The target is a GreA/GreB family transcription elongation factor from Prosthecobacter.

Target sequence: MSKIHYYDRIRLRPLHTTESSEEDDLCIQIVYPQEADAVAGRISSEAPVGQAALHRKEGETITFNAQGQRMRMRIISIEKHGVTA

Starting antibody Fv, numbered sequentially along each chain: VH: EVQLQESGPSLVKPSQTLSLTCSVTGDSISRDFWSWIRKFPGNKLEYMGYISDDGSANYHPSLKSRISITRDTSKNQYYLQLNSVTTEDTATYYCASDALDVWGAGTTVTVSS VL: DIVLTQSPATLSVTPGDSVSLSCRASQSVVQELHWYQQKSHESPRLLIKYASELESGIPSRFSGSGSGTDFTLSINSVETEDFGMYFCQQDYTNIATFGGGTKLEIK

Predicted structure:
Amino acid sequence: MSKIHYYDRIRLRPLHTTESSEEDDLCIQIVYPQEADAVAGRISSEAPVGQAALHRKEGETITFNAQGQRMRMRIISIEKHGVTA
Amino acid sequence: EVQLQESGPSLVKPSQTLSLTCSVTGDSISRDFWSWIRKFPGNKLEYMGYISDDGSANYHPSLKSRISITRDTSKNQYYLQLNSVTTEDTATYYCASDALDVWGAGTTVTVSS
Amino acid sequence: DIVLTQSPATLSVTPGDSVSLSCRASQSVVQELHWYQQKSHESPRLLIKYASELESGIPSRFSGSGSGTDFTLSINSVETEDFGMYFCQQDYTNIATFGGGTKLEIK
């Protein structure tokens, strides 16, 4: 099973919601820090969610700190071969 | 595979500070959350707190005034310090991964004169 | 704190019996409820995560159900290696809590 690498696009599902649904998913692309653009969903490998996700596999749960809150998410899908512009 | 092992004294006198080390192999502690749990005589488990991926810690409210959880990422270790112990702190102490799916073997600490 | 109340405190059974263990939360934990087994002189072992997901390597005779406040661990046809303590644990809040445990013992 493939691990998350740079430029992959990933779908993350929060685990603390009353009901799991696609509407709550976070969809991001992991990039090098200098390429980060949060509005475009390009998240630095050094940001909390990026660090937690890098090298993880589909189906795994990741945990990261977001402004003092423990966030837990499941990796729902990985789209390989993301490309930088 | 991730493995955790607790180390430290098995006997601590009342009013002293209990200090334990968790050594982690098979993964870097800098990207994950790591926990301390203890089990009292009588089979009661208490989640003591955790250290986050950024090195900040969160503690059980009842322990907040006397607990400290820290880490040394260069040694791949994290630590428990519990100040001003009493006999009620006698327990088996476990370190564990964030999901509590990987546990150390546990270390029994007795607080006694 | 979210209080987890386990019942019964002790369950005495003969190997081959099927059993259910209850865990009730003082407020909703959605599905952030996990089940552990602990035998004498061993560390806790994760059995069921997120109320109903069987952990890898755990026999299929174990199953979990429930959501919100009422959760059940079921063991179909108890085996001799199943005797020991069972704990539920929630991590819906930053500081997890454990139930008081159910002792499964031979009749």

Every structure and binding effect described here was computed, and none was measured.

## Mutant 1

We began in CDR-L3 with VL Y92I, replacing a tyrosine that only grazed the target's His16. Predicted binding was essentially unchanged, and the starting design remained the current lead. Isoleucine made the same faint contact, while VL Glu32 lost its packing against target Leu15. The aromatic ring apparently contributed little in this setting.

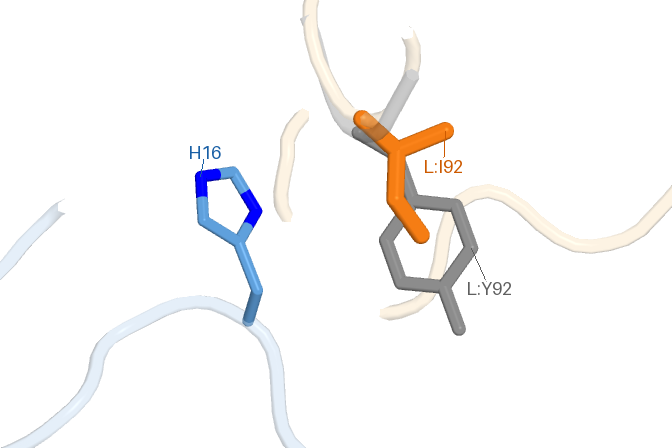
VL Y92I beside target His16, with the old side chain in gray, the new one in orange and the target in blue. Throughout, dashed lines are the polar contacts of just the one model drawn; the text goes by what most predictions agree on, which may be fewer bonds.

## Mutant 2

Next came VH D32W with VL Y50E, Y92Q and N94A. VH Asp32 had formed a salt bridge with target Arg56. VL Tyr50 lay against target Leu15, VL Tyr92 brushed His16, and the backbone of VL Asn94 hydrogen-bonded to Arg70.

The combination was predicted to be damaging, and no reliable binding pose emerged. Removing a salt bridge and putting a charge beside leucine were both plausible costs, though we could not separate them.

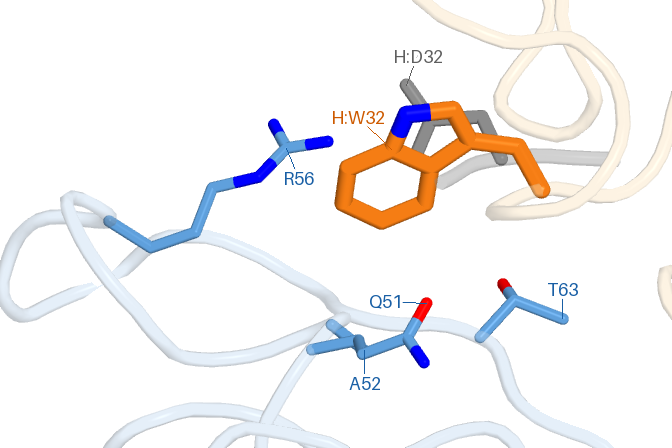
VH D32W with target Gln51, Ala52, Arg56 and Thr63.

## Mutant 3

VH D98E and VL D91M changed the acids facing the target's strand arginines. VH Asp98 paired with Arg70 and Arg72, and both touched and hydrogen-bonded to Thr63. VL Asp91 packed and formed a salt bridge with Arg72.

This mutant ranked lower, with its placement on the target uncertain. Glutamate keeps the charge but carries it farther out, and methionine discards it, so either might have upset the pairing.

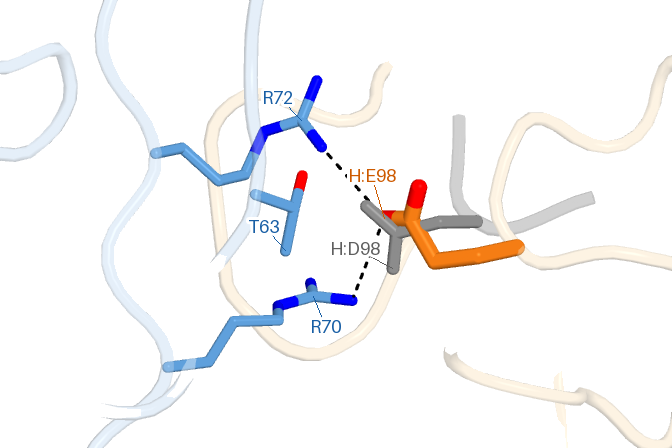
VH D98E with target Thr63, Arg70 and Arg72.

## Mutant 4

VL N94Q lengthened a CDR-L3 residue that had bonded to target Arg70 through its main chain. Predicted binding improved, and this became the current lead.

Glutamine kept that bond, added a hydrogen bond to the backbone of Arg70 and packed against the residue. One extra methylene probably brought the amide within reach of the target's strand.

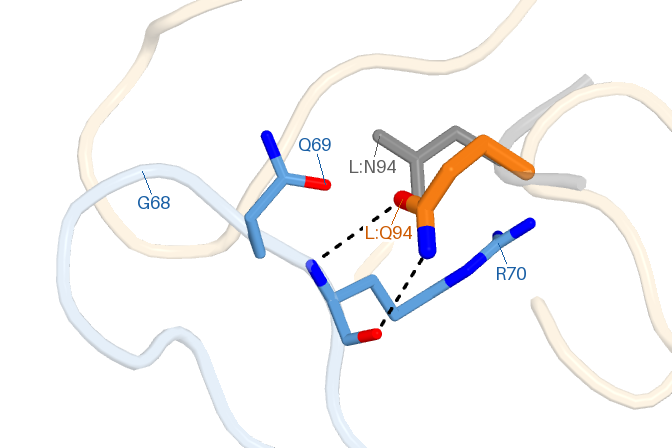
VL N94Q with target Gly68, Gln69 and Arg70.

## Mutant 5

We then paired VH A99T, at a CDR-H3 position without steady target contact, with VL T93S, whose threonine skimmed target Arg70. The pair was predicted to be advantageous and was carried forward.

VH Thr99 just reached target Arg72, and the backbone of VL Ser93 bonded to Arg70. VH Asp53 gained a hydrogen bond to the backbone of target Asn65, and the main chain of VH Asp98 bonded to Arg72. In exchange, VH Asp98 lost its Arg70 salt bridge and VL Asp91 loosened against Arg72. This suggested a resettling of the loops, which neither mutation could claim alone.

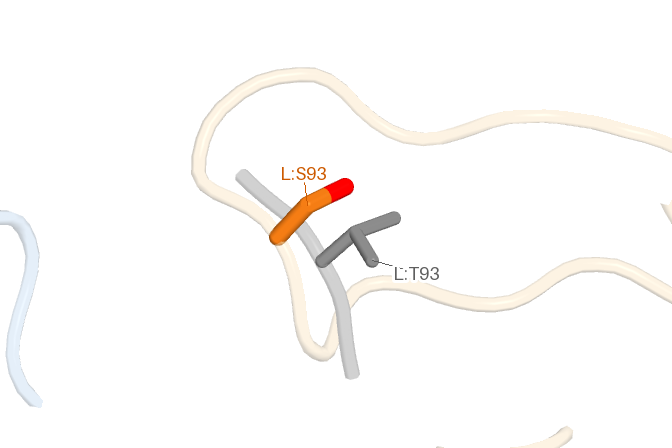
VL T93S, with no target residue close enough to be drawn.

## Mutant 6

VH N58D altered a CDR-H2 residue that lightly touched target Gly68, and VL Y92L replaced a ring now packed on target His16. The mutant ranked worse than the current lead.

VH Asp58 made no steady contact, while VL Leu92 still met His16. VH Arg31 let go of target Gln51, and VH Phe33 of Asn65, although VH Asp32 regained its salt bridge with Arg56. These mixed shifts offered no clear explanation.

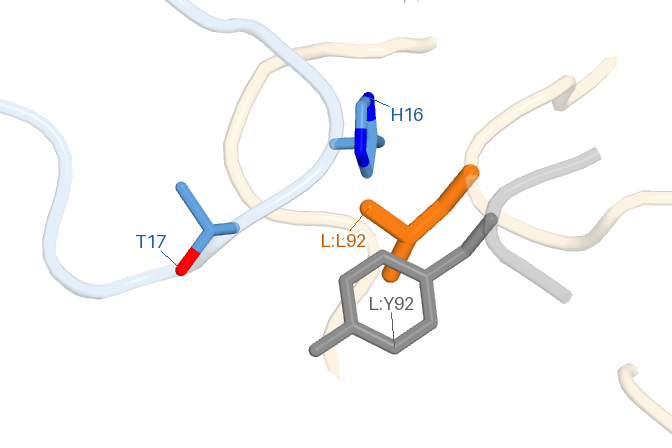
VL Y92L with target His16 and Thr17.

## Mutant 7

VL V30Y and E53W both introduced large aromatics. VL Val30 had rested on the target's Thr17 and Thr18, and VL Glu53 had formed a salt bridge with Arg74.

Predicted binding was sharply reduced, and the complex could not be modelled with confidence. Tyrosine may have crowded the target's loop, while tryptophan could not supply the charge that complemented Arg74.

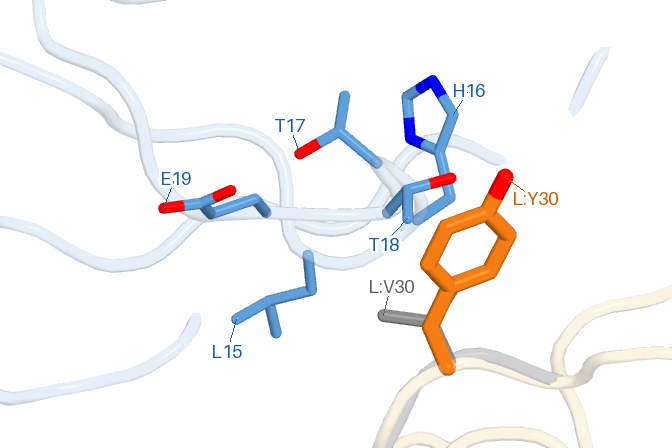
VL V30Y, laid onto the current lead's pose, with target residues Leu15 through Glu19.

## Mutant 8

Here VL Y92L appeared alone, removing the ring that packed on target His16. It was expected to reduce affinity, and the current lead stayed.

Leucine still packed there, but VL Glu32 lost its hydrogen bond to the His16 backbone, and VL Gln94 came away from target Gln69. The cost may have lain in these neighbors, and so depended on the surrounding sequence.

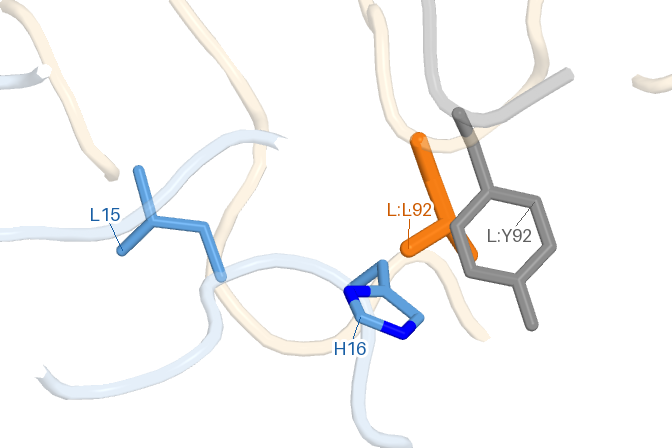
VL Y92L with target Leu15 and His16.

## Mutant 9

VL Y92L was now joined by VL V30G, changing the residues that lay on target His16 and on Thr17 and Thr18, respectively. Together they were predicted to be tolerated, without displacing the current lead.

VL Gly30 only grazed Thr18, while VL Leu92 spread across His16 and Thr17, and several hydrogen bonds disappeared elsewhere. Since leucine alone had ranked lower, removing the valine may have given it room to settle.

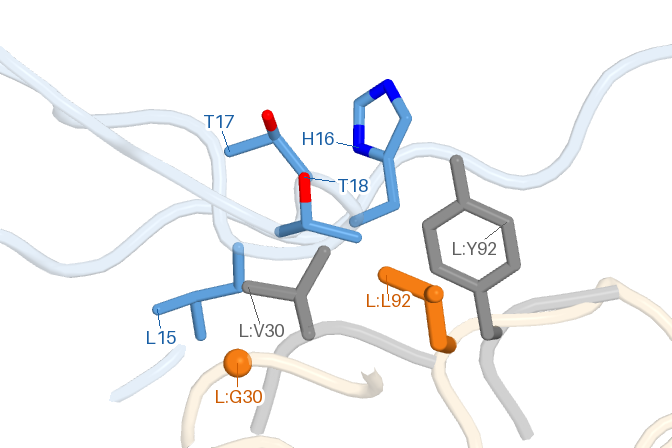
VL Y92L and V30G with target Leu15, His16, Thr17 and Thr18.

## Mutant 10

We turned to VH with R31L, F33M, Y50I and S52Y. VH Arg31 had bonded to and packed on target Gln51, and VH Phe33 covered Thr63, Phe64, Asn65 and Arg70. VH Tyr50 lay against target Arg70, and VH Ser52 brushed Asn65.

The mutant ranked far lower and had no dependable pose. Losing both rings around Arg70 was a likely contributor, since flat aromatic faces suit arginine, but the other mutations could also have mattered.

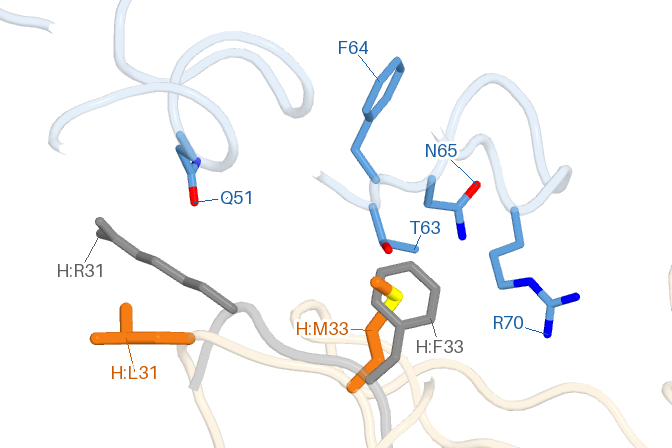
VH F33M and R31L, laid onto the current lead's pose, with target Gln51, Thr63, Phe64, Asn65 and Arg70.

## Mutant 11

VL V30G by itself removed the side chain resting on target Thr17 and Thr18. Predicted binding was about the same, so we kept the current lead.

Glycine made only glancing contact, but VL Tyr92 now packed on Thr17 and bonded to target His16 through its backbone. That neighbor seemed to compensate for the missing valine.

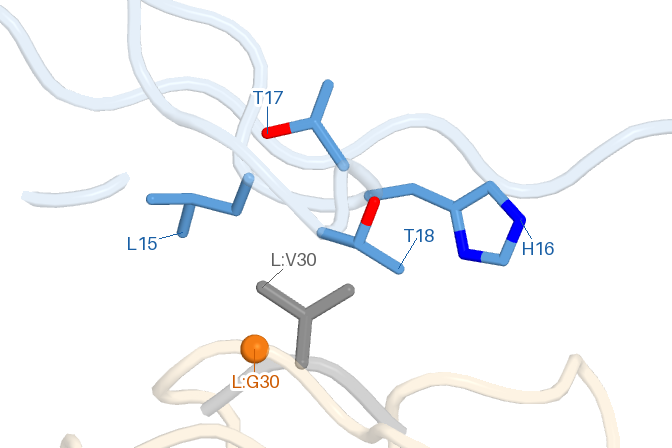
VL V30G with target Leu15, His16, Thr17 and Thr18.

## Mutant 12

This mutant combined VH R31P and D98P with VL Y50F and Y92R. VH Arg31 had contacted target Gln51, and VH Asp98 had engaged Thr63 and Arg72. VL Tyr50 and Tyr92 packed on the target's Leu15 and His16, respectively.

The set was predicted to be severely damaging, leaving the binding mode unresolved. Proline at VH 98 was one suspect, because it removes the acid and the backbone NH while constraining the loop.

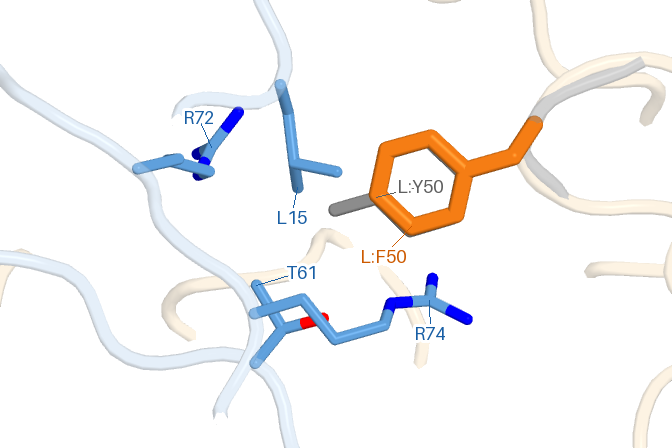
VL Y50F, laid onto the current lead's pose, with target Leu15, Thr61, Arg72 and Arg74.

## Mutant 13

VH I29V and S52Q were combined with VL Y50F and Y92L. VH Ile29 had no steady contact, and VH Ser52 scarcely reached target Asn65. The VL tyrosines again lay on target Leu15 and His16. This mutant ranked higher and became the current lead.

VH Val29 stayed off the target, while VH Gln52 hydrogen-bonded to the backbone of target Gly68 and Arg70. VL Phe50 packed on Leu15 and Arg74, and VL Leu92 lay across His16 and Thr17, with a main-chain bond to His16. VH Asp98 recovered its Arg70 salt bridge, VH Asp53 traded its backbone bond for a side-chain bond to Asn65, and VH Arg31 left Gln51. Glutamine's longer reach was an attractive explanation, but no mutant isolated it.

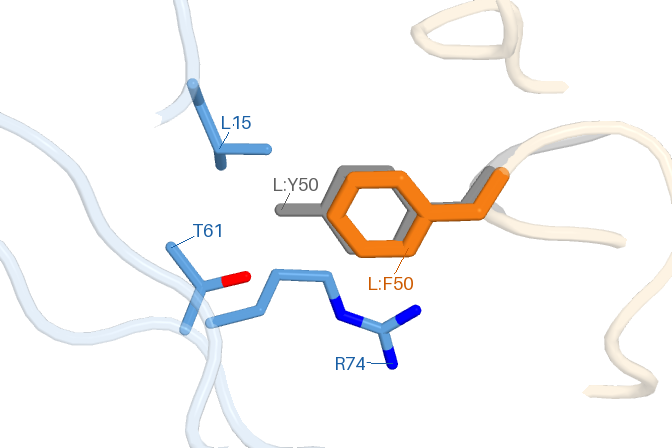
VL Y50F, with the previous binder laid onto the new pose, beside target Leu15, Thr61 and Arg74.

## Mutant 14

VH Y50G removed the ring against target Arg70, and VL E53A removed the acid paired with Arg74. The pair was expected to reduce affinity greatly, and no credible pose was found. Each arginine had lost a partner, and either loss might have been enough.

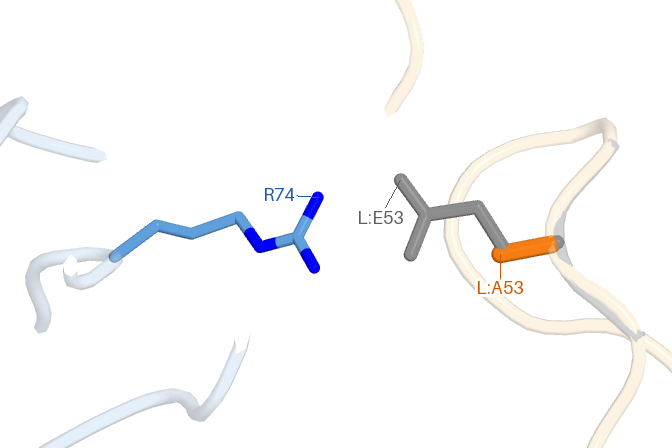
VL E53A, laid onto the current lead's pose, with target Arg74.

## Mutant 15

We next saw VH F33I and VL E53T alongside two reversions, VH Q52S and VL F50Y. VH Phe33 had spanned target Thr63 to Asn65 and Arg70, and VH Gln52 had bonded to the backbone of Gly68 and Arg70. VL Phe50 touched target Leu15 and Arg74, and VL Glu53 paired with Arg74.

Predicted binding fell steeply, with no trustworthy pose. The restored residues had been compatible with earlier leads, so suspicion fell mainly on the lost VH ring and VL acid.

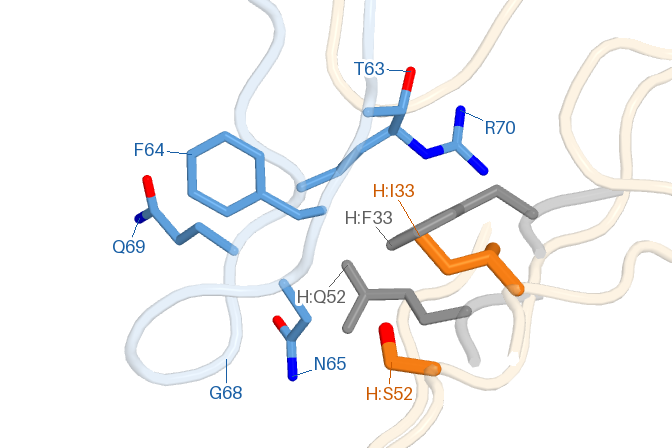
VH F33I and Q52S with target Thr63, Phe64, Asn65, Gly68, Gln69 and Arg70.

## Mutant 16

VH D53Y replaced a hydrogen-bond partner of target Asn65, and VL L92I reshaped the residue lying on His16 and Thr17. The mutant ranked much worse and could not be placed reliably.

Isoleucine had been tolerated in the starting design, which pointed toward the bulky tyrosine. However, VL 92 had since become more involved, so its branching might now have mattered too.

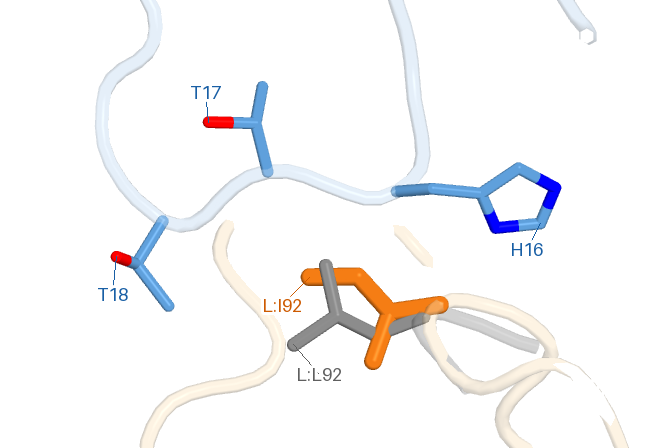
VL L92I, laid onto the current lead's pose, with target His16, Thr17 and Thr18.

## Mutant 17

VH Y50Q changed only the tyrosine packed against target Arg70. It was predicted to be highly damaging, and the pose became uncertain.

Glutamine can hydrogen-bond but offers no broad aromatic face. Together with the isoleucine and glycine mutants, this suggested that the ring supported Arg70, or shaped the antibody surface around it.

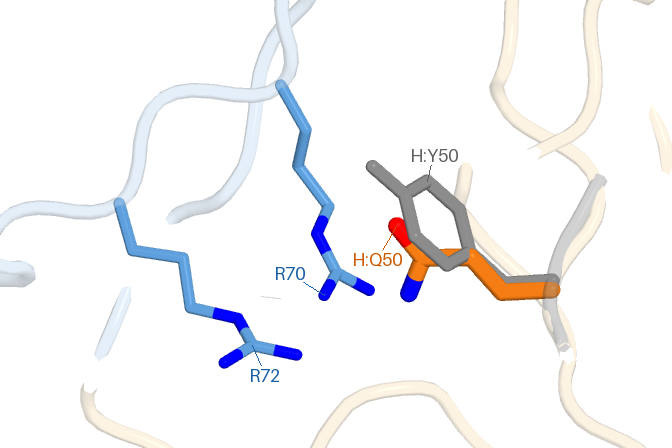
VH Y50Q, laid onto the current lead's pose, with target Arg70 and Arg72.

## Mutant 18

In CDR-L1, VL S28N and V30G changed a serine that grazed target Thr18 and a valine that packed on it. The pair was expected to enhance affinity and was kept.

VL Asn28 and Leu92 now packed on Thr18, while VL Gly30 hardly touched it. VL Lys49 also came near the like-charged target Arg74. Glycine had been neutral alone in an earlier lead, so the gain may have come from asparagine, from extra room for leucine, or from both.

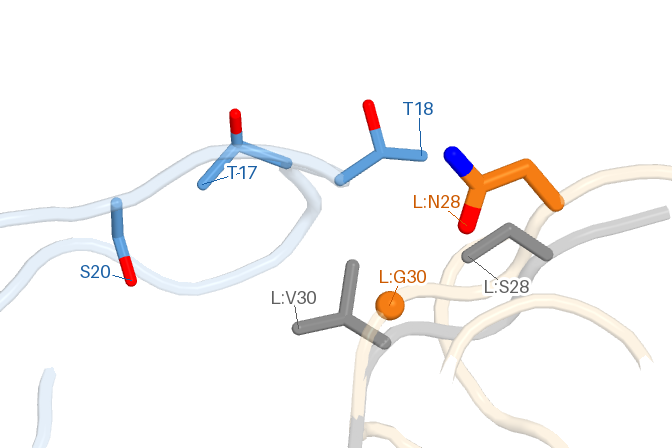
VL V30G and S28N with target Thr17, Thr18 and Ser20.

## What the predictions favored

Mutant 18 was the best overall, ranking far higher than the start with a confidently modelled interface. It carried VH I29V, S52Q and A99T, and VL S28N, V30G, Y50F, Y92L, T93S and N94Q.

Final sequence: VH: EVQLQESGPSLVKPSQTLSLTCSVTGDSVSRDFWSWIRKFPGNKLEYMGYIQDDGSANYHPSLKSRISITRDTSKNQYYLQLNSVTTEDTATYYCASDTLDVWGAGTTVTVSS VL: DIVLTQSPATLSVTPGDSVSLSCRASQNVGQELHWYQQKSHESPRLLIKFASELESGIPSRFSGSGSGTDFTLSINSVETEDFGMYFCQQDLSQIATFGGGTKLEIK

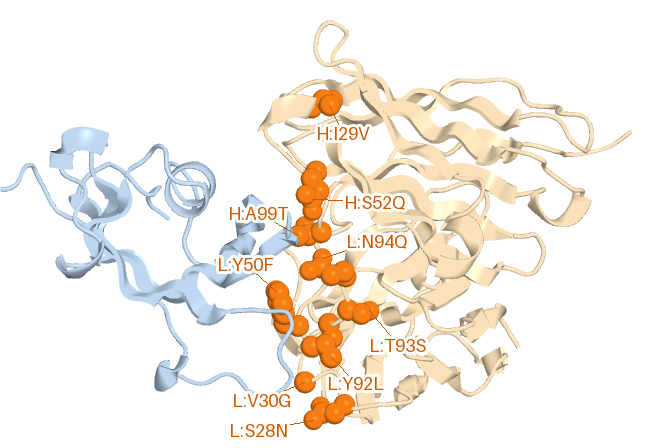
The whole final complex, with the target in pale blue, the binder in pale orange and side chains that differ from the start as orange spheres.

The predictions favored meeting the target's strand arginines with rings and acids. VH Phe33 and Tyr50 packed on Arg70, VH Asp98 paired with Arg70 and Arg72, VL Asp91 with Arg72, and VL Glu53 with Arg74. Every mutant that altered these residues ranked lower, although only VH Tyr50 was tested alone.

They also favored polar side chains that could reach the target's backbone near Gly68 and Arg70: glutamine at VL 94 and, less certainly, at VH 52. Short acids at VH 53 and 54 hydrogen-bonded to target Asn65.

Along the target's loop from Leu15 to Thr18, the preferred arrangement was a ring at VL 50, glutamate at VL 32, and asparagine at VL 28, with leucine at VL 92 beside a small residue at VL 30. That leucine depended on its context and ranked worse when introduced alone.

On this predicted evidence, a design should avoid losing the rings around Arg70, neutralizing or lengthening the acids that face the arginines, and, more tentatively, adding bulk at VL 30 or VH 53.